An antibody Fv against an aldehyde-activating protein from Bacillota

The antibody covered a patch of strands and loops on the aldehyde-activating protein from Bacillota, where aromatic side chains lay among charged ones. All structures and outcomes described here were computed predictions, and none came from an assay.

Target sequence: MEIYVNPNCKKIRGSHILEVSCAYCNCFIAKYQKVGESNFVKMYNDRIIEGSIDFSKYHGAIFCPNCSERIATRYITKMDKKEAYRFVPSAFHKKRIIY

Starting heavy and light variable domains: VH: EVQLVESGGGLVQPGGSLRLSCATSGYNFNKSSMHWMRQAPGKGLEWVAGIRVLTDRTSYADSVKGRFTISVDKSKNTLYLQMNSLRAEDTAVYYCARRGMDDYTGFPKGLDVWGQGTLVTVSS VL: DIQMTQSPSSLSASVGDRVTITCRASQDVEFLLNWYQQKPGKAPKLLIYYADNLESGVPSRFSGSGSGTDYTLTISSLQPEDFATYYCQQEFSTPWTFGAGTKVEIK

Structure prediction before any mutation:
């Protein structure tokens, strides 16, 4: 599986790293900078470090590249018009990465 | 080149059964979401059923639930639609299609490749 | 089920005209809205996926826009080969549903 580094990613101080995978086939989806301890229900494109999808060129719903299940839907933030993805409940796993 | 070829259409009496096949080639069948659509003569498009090939997860339109079964044979890269208890309103051209993913970029697409269609006529 | 209301049902236009077709969903489809072109006797062809992404090989005169419940397909300068019926389709939830179609006729 090819991994795409996201050049749009902005380093976020105080973030922790989550690894997101498909709940149906365990395929890797994204490595993400999560801020705070709130529920993980969405992710912002500019916080994605890398993924199995080229997030630098893509703006749409996230589908698992292995099994085609929908992982998240696209939305655009109201305030700063940034691309984000709202997760379909139960469609993903997350794992905190400890360095 | 990605190709989808439907077969198995024909004339059948109400209450009868028919199995449609969709032979696929030119892409990774196991990573696809495959779908059947139909179009009655002179009418619009209707989604019938879908399957995630790798996991065998299926979904159906209410009008066919319990009568139609979508399935795959992964060794033959073939999609099927088993149609039972056929009714006159099932008369249509049936299309198979894949929901695409760009293998190079991983970009998802809508229903980007369609077969040529196969006609099913249900009449007495 | 999500109903897709497509308008107009038909139109006639001249080569070079700007053509706009609209699609309204009965609920928010979160950009999961596709556009297809179908010519008589042929299978549908994907034009626009997920609201505003142009499919490979589709001429740049085709574009999509919209959000929420309201989506638009635009042909910036109509060509003779664009004579066809156009369908919108939501894939937000099953059953996936199509609009009733817009028939475009060239004067």
């Amino acid at each position: 599986m090819e991994i795409y580094v996201n050049p749009n990613c902005k380093k976020i101080r105080g973030s922790h790293i989550l690894e997101v995978s498909c709940a149906y086939c365990n395929c890797f989806i994204a490595k993400y900078q999560k801020v705070g301890e709130s529920n993980f229900v969405k992710m912002y494109n500019d916080r994605i470090i890398e993924g199995s999808i080229d997030f630098s060129k893509y703006h749409g719903a996230i589908f698992c590249p292995n099994c085609s299940e929908r992982i998240a839907t696209r939305y655009i933030t109201k305030m700063d018009k940034k691309e984000a993805y709202r997760f379909v409940p139960s469609a993903f796993h997350k794992k905190r990465i400890i360095y | 080149e990605v190709q989808l070829v439907e077969s198995g259409g024909g004339l059948v009496q109400p209450g009868g059964s028919l199995r449609l096949s969709c032979a696929t080639s030119g892409y990774n069948f196991n990573k696809s979401s495959m779908h059947w659509m139909r179009q009655a003569p002179g009418k619009g498009l209707e989604w019938v059923a879908g399957i995630r090939v790798l996991t065998d997860r299926t979904s159906y339109a209410d009008s066919v639930k319990g009568r139609f079964t979508i399935s795959v044979d992964k060794s033959k890269n073939t999609l099927y639609l088993q149609m039972n208890s056929l009714r006159a309103e099932d008369t249509a051209v049936y299309y198979c299609a894949r929901r695409g993913m760009d293998d190079y970029t991983g970009f998802p697409k809508g229903l980007d490749v369609w077969g040529q269609g196969t006609l099913v006529t249900v009449s007495s | 089920d999500i109903q897709m209301t497509q308008s107009p049902s038909s139109l006639s236009a001249s080569v070079g005209d700007r053509v706009t077709i609209t699609c309204r969903a009965s609920q928010d489809v979160e950009f999961l809205l596709n556009w297809y072109q179908q010519k008589p006797g042929k299978a549908p062809k994907l034009l626009i996926y997920y609201a505003d992404n142009l499919e490979s090989g589709v001429p740049s005169r085709f574009s999509g826009s919209g959000s929420g419940t309201d989506y638009t397909l635009t042909i910036s300068s109509l060509q003779p080969e664009d004579f066809a019926t156009y369908y919108c389709q939501q894939e937000f939830s099953t059953p996936w549903t199509f609009g009733a179609g817009t028939k475009v006729e060239i004067k």

Residues were numbered sequentially along each chain, without an antibody numbering scheme. Each variant was built on the incumbent, the best design so far, and compared with it.

The first variant combined heavy L54H and light L32H. Heavy L54 had packed on target N66 and C67, and light L32 on target A61, F63 and R70. After these replacements, the binder showed a large loss in predicted affinity. No reliable pose emerged. Polar histidine may have been a poor substitute for greasy leucine, though either site could have been responsible.

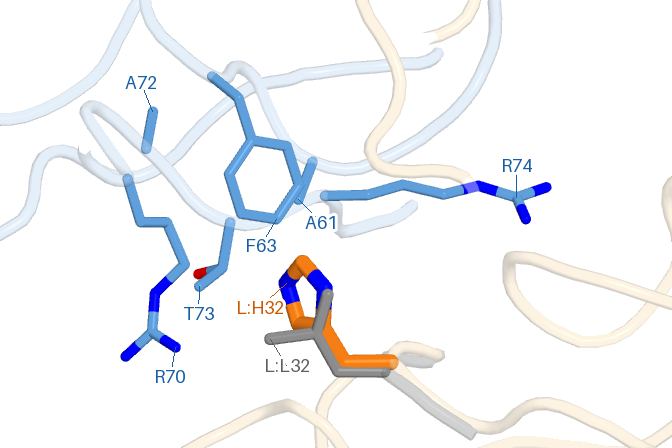
Light L32H overlaid on the incumbent's pose near target A61, F63 and R70, with the old side chain gray, the new one orange and target residues blue. In every panel, a dashed line is a polar contact in that particular model; some don't hold up in repeat predictions, and the text doesn't count them.

Heavy F107Y added a hydroxyl to a CDR-H3 ring that rested on target D54, K57 and Y58. Predicted engagement of the target persisted about unchanged, so the incumbent stayed. Tyrosine kept target K57 and Y58 and hydrogen-bonded to the latter's backbone, but it left D54, and heavy Y104 lost its backbone bond to target Y4. The gains and losses may have cancelled.

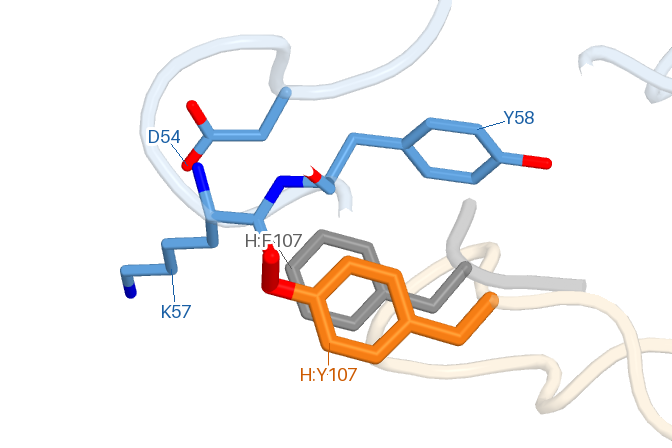
Heavy F107Y beside target D54, K57 and Y58.

Heavy T105Y came with light Y50V. The threonine had made a backbone-to-backbone hydrogen bond with target D54, and the tyrosine had packed on target F63. The modelled interaction lost much of its strength, and the complex could not be placed with confidence. Crowding at heavy 105 or a missing ring at light 50 could each have contributed.

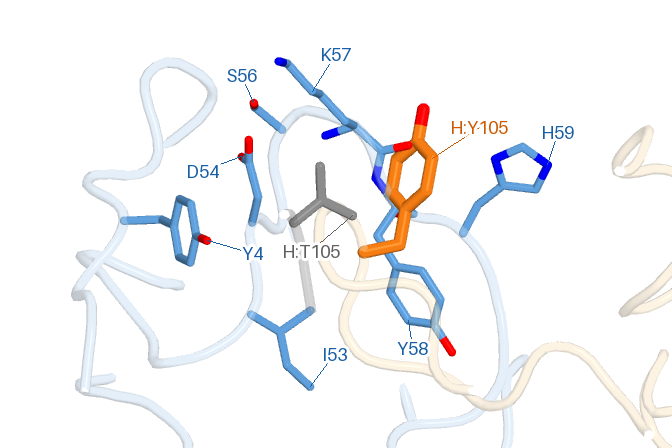
Heavy T105Y overlaid on the incumbent's pose near target I53, D54 and K57.

Heavy D103E and G106K both altered CDR-H3, where the aspartate had no steady contact and the glycine only grazed target Y4 and I53. This form was predicted to perform far better against the target and became the incumbent. Heavy E103 still made no lasting contact, but K106 packed on target Y4 and I53. Heavy T105 gained packing on target D54, heavy F107 traded target K57 for H59, and heavy M101 left target F63. Lysine's long hydrocarbon stem plausibly filled space that glycine had left empty, although this pair alone could not assign the credit.

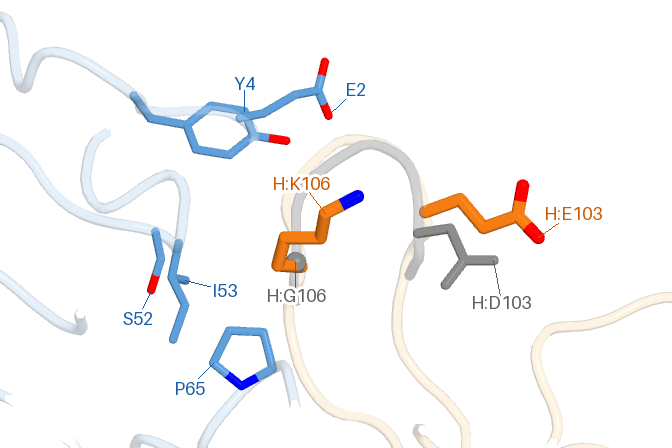
Heavy G106K and D103E with target E2, Y4, S52, I53 and P65.

Light F31W enlarged a CDR-L1 ring that lay against target R74. After the replacement, predicted affinity fell far below the incumbent's. Tryptophan hardly reached the arginine, light L32 came off target F63, and light E91 lost its backbone bond to target R70. The larger ring probably fitted badly and unsettled its neighbours.

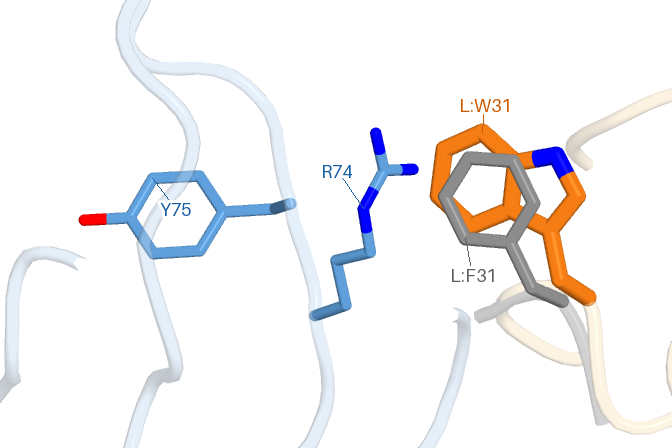
Light F31W beside target R74 and Y75.

Light Y50D and E91S replaced the ring on target F63 and a residue whose backbone bonded to target R70. Modelled engagement waned sharply. Neither new residue held a contact, and the pose shifted, with heavy K31 and R52 losing contacts on the target loop around S68 while heavy F107 moved onto target F63. A small, charged aspartate seemed ill suited to covering an aromatic ring, but the serine may have shared the blame.

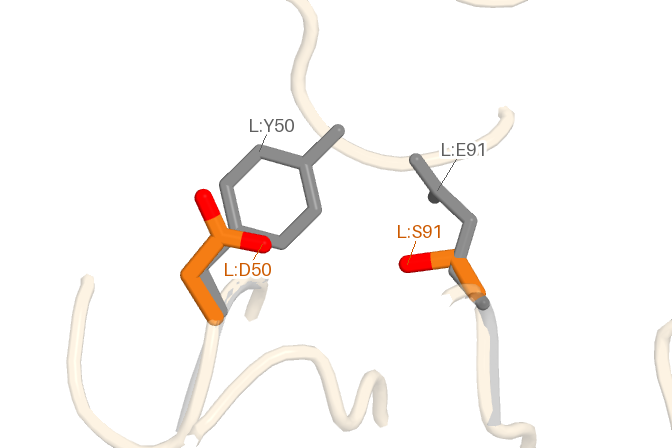
Light Y50D and E91S, with the incumbent overlaid on the variant's pose.

Light Y50R and D52W altered CDR-L2, where the tyrosine touched target F63 and the aspartate formed a salt bridge with target R74. The predicted interaction was far weaker than the incumbent's. In a shifted pose, the new arginine found no steady partner and the tryptophan settled on target Y58. Removing an acid and adding a base near target R74 was probably unfavorable, as was giving up the packing on F63.

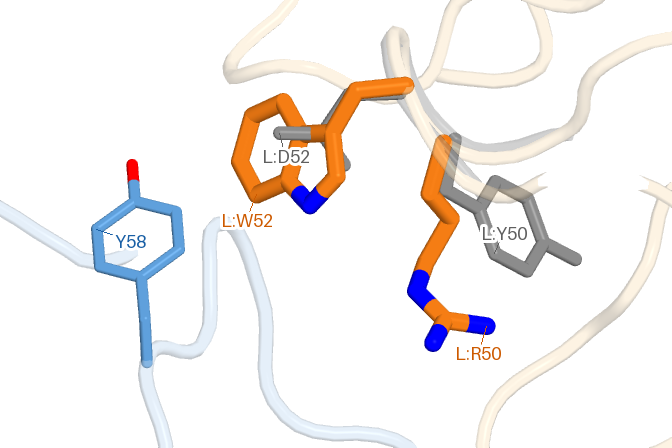
Light D52W and Y50R with target Y58, the incumbent overlaid on the variant's pose.

Light L32R and Y50W changed neighbours that both packed on target F63, with the leucine also touching target R70. Against the target, this form was predicted to perform far worse. It gave no trustworthy pose. Added bulk around target F63, or a positive charge beside target R70, could have explained the loss.

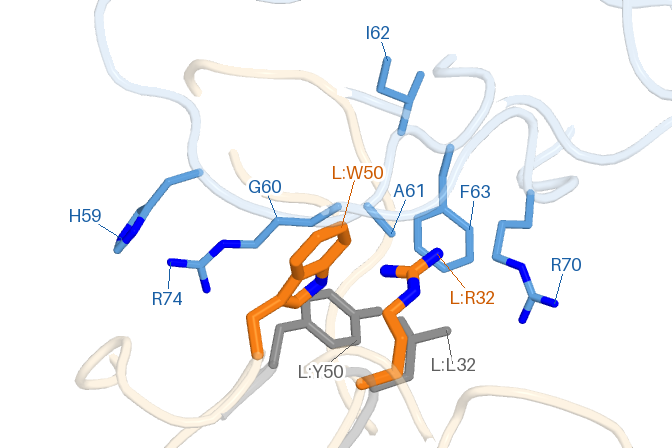
Light L32R and Y50W overlaid on the incumbent's pose near target F63, R70 and R74.

Light Y50W was then tried alone, exchanging the tyrosine on target F63 for a larger aromatic. Here too the binder showed a large loss in predicted affinity. Tryptophan made no steady contact, the pose moved, and heavy K31 and R52 again lost their hold around target S68. Aromatic character was evidently not enough, and the site probably depended on tyrosine's particular size and shape.

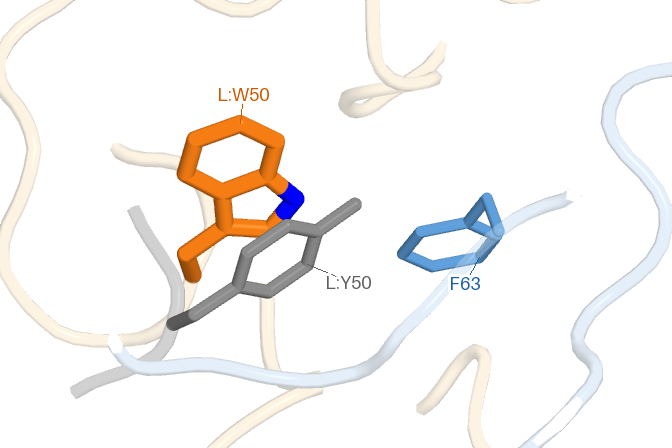
Light Y50W with target F63.

Heavy R57Q and R99Q replaced arginines with a shorter, neutral side chain. Heavy R57 had packed on target Y24 and formed a salt bridge with target E69, while heavy R99 had packed on target F63 and bonded to the backbone of target S68. Predicted engagement waned, though less steeply. Heavy Q57 only brushed target E69, Q99 held nothing, and heavy R52 and L54 lost some packing on the same target loop. Glutamine probably lacked the reach or charge needed at one or both sites.

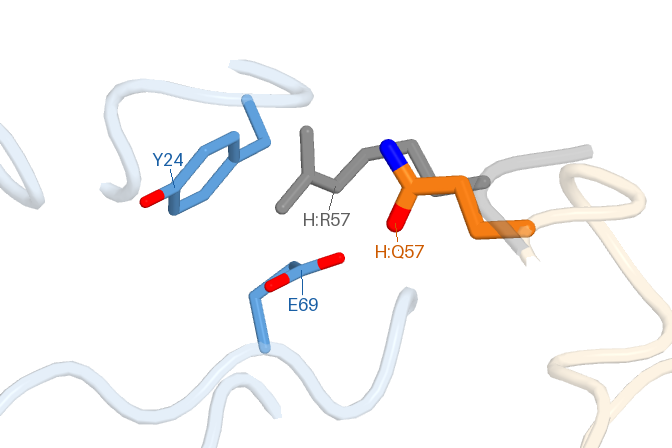
Heavy R57Q beside target Y24 and E69.

Heavy R99K and K106G replaced the arginine touching target F63 and S68 and the lysine lying on target Y4 and I53. The modelled interaction lost strength against the incumbent. Heavy K99 kept target F63 without the hydrogen bond, while G106 only skimmed target S52 and I53. The packing of heavy T105 on target D54 and of heavy F107 on target H59 also vanished. Both had arrived with K106, suggesting that it helped to seat the loop.

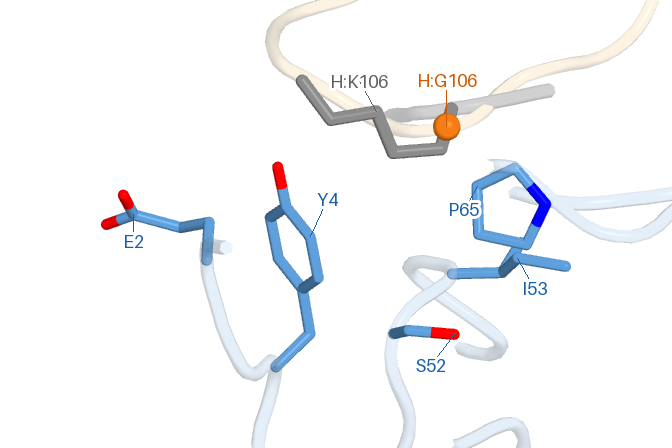
Heavy K106G with target E2, Y4, S52, I53 and P65.

Heavy K106I put a branched hydrophobic residue in place of the lysine on target Y4 and I53. This form was predicted to perform worse than the incumbent. Isoleucine kept target I53 but missed Y4, heavy T105 lost its hold on target D54, and light L32 left target F63. Lysine itself therefore mattered, probably through its length and flexibility, and perhaps its charge.

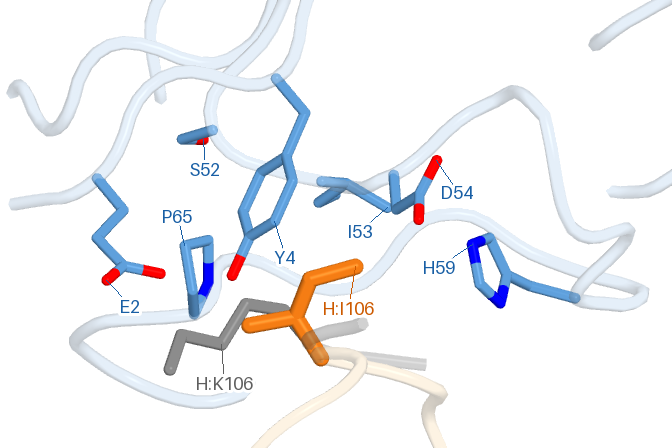
Heavy K106I among target E2, Y4, I53 and D54.

Heavy S33A and Y104T changed a serine that lightly touched target S68 and a tyrosine whose backbone bonded to target Y4. After these replacements, the binder showed a gain in predicted affinity and became the incumbent. Alanine made the same glancing contact and threonine kept the bond, which needed no particular side chain. The contacts did not explain the gain, and neither replacement could be credited alone.

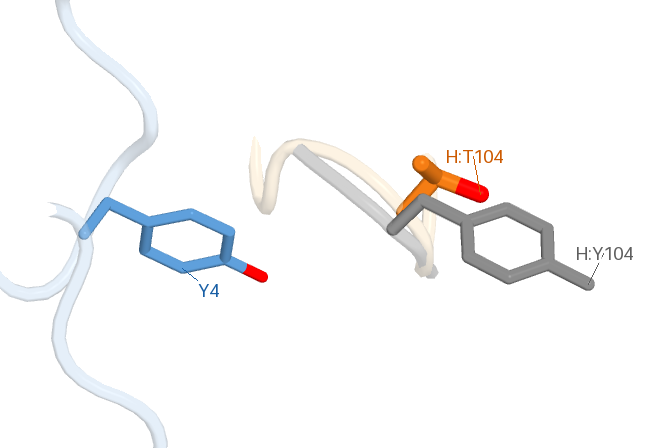
Heavy Y104T beside target Y4.

Heavy T105G removed a side chain that now packed on target D54 and K57, at a position whose backbone also bonded to D54. Computed engagement waned greatly. Glycine held no steady contact, and the damage spread, as heavy M101, T104 and K106 lost contacts with target P65, Y4 and I53 respectively. Branched threonine had probably kept the backbone in a shape that flexible glycine could not maintain.

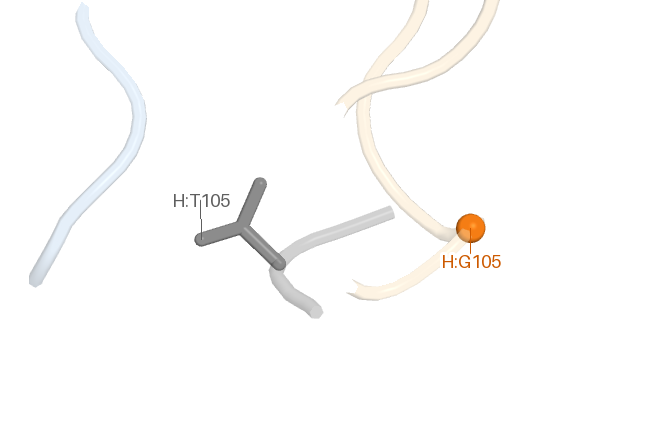
Heavy T105G, with the incumbent overlaid on the variant's pose.

Heavy P108A replaced a CDR-H3 proline that packed on target F63. The predicted interaction gained strength, and this variant became the incumbent. Alanine still touched target F63, while light Y50 gained packing on target G60 and a bond from its own backbone to target R74. Heavy F107 left target Y58, and light N53 lost a bond to the backbone of target H59. Removing the rigid ring may have let the neighbouring light loop settle more closely.

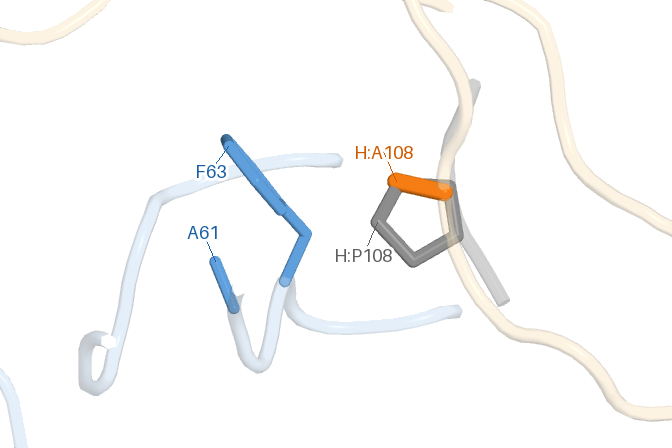
Heavy P108A beside target A61 and F63.

Heavy R99K, this time alone, replaced the arginine that packed on target F63 and hydrogen-bonded to target S68. The form was predicted to perform on a par with the incumbent, which was retained. Lysine kept the packing without the bonds to S68. Light N53 regained its bond to target H59, and light Y50 lost its bond to target R74. A long, positive side chain seemed sufficient here, which pointed to K106G as the likelier cause of the loss when it accompanied R99K.

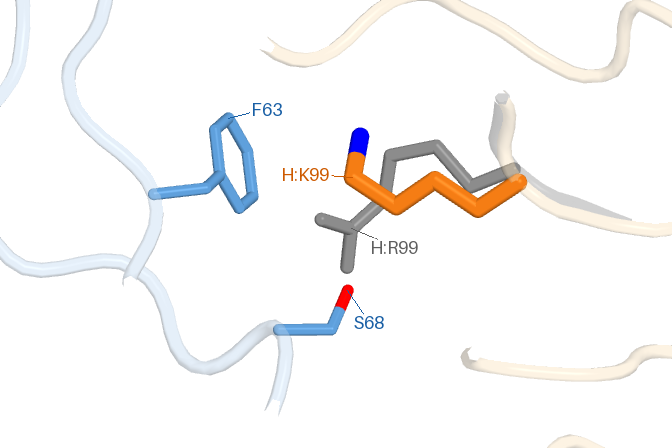
Heavy R99K beside target F63 and S68.

The best design overall carried heavy S33A, D103E, Y104T, G106K and P108A with the original light chain. It had a confidently modelled interface and was predicted to bind far better than the starting antibody.

Final sequences: VH: EVQLVESGGGLVQPGGSLRLSCATSGYNFNKSAMHWMRQAPGKGLEWVAGIRVLTDRTSYADSVKGRFTISVDKSKNTLYLQMNSLRAEDTAVYYCARRGMDETTKFAKGLDVWGQGTLVTVSS VL: DIQMTQSPSSLSASVGDRVTITCRASQDVEFLLNWYQQKPGKAPKLLIYYADNLESGVPSRFSGSGSGTDYTLTISSLQPEDFATYYCQQEFSTPWTFGAGTKVEIK

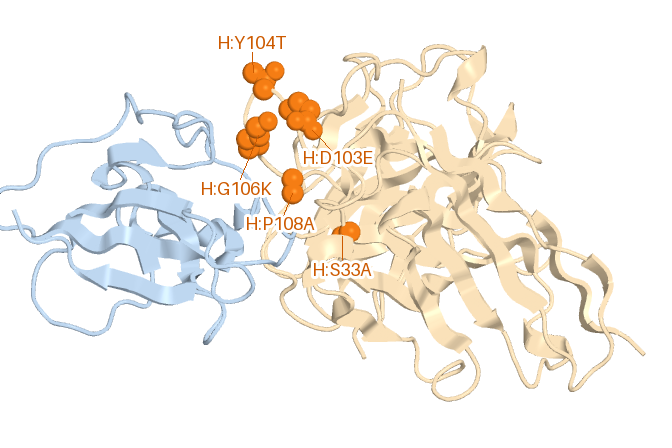
The whole final complex, with the target pale blue, the binder pale orange and side chains that differ from the start as orange spheres.

The predictions favored a binder that covered target F63 closely, with tyrosine at light 50, a small alanine at heavy 108 and a long, positive residue at heavy 99. Along the target surface formed by Y4, I53 and D54, they favored lysine at heavy 106 and threonine at heavy 105, while heavy 107 accepted phenylalanine or tyrosine. Target R74 was best met by phenylalanine at light 31. The best design also kept its leucines at heavy 54 and light 32 and its complementary charges, with heavy R52 and R57 on target E69, light D52 on target R74 and light E30 on target R86, though none of these was tested alone.

The predictions argued against tryptophan at light 31 or 50, glycine at heavy 105, and isoleucine or probably glycine at heavy 106. Every variant that replaced light Y50 or removed a salt bridge fared worse in the models, so they favored preserving those contacts while refining the fit of CDR-H3.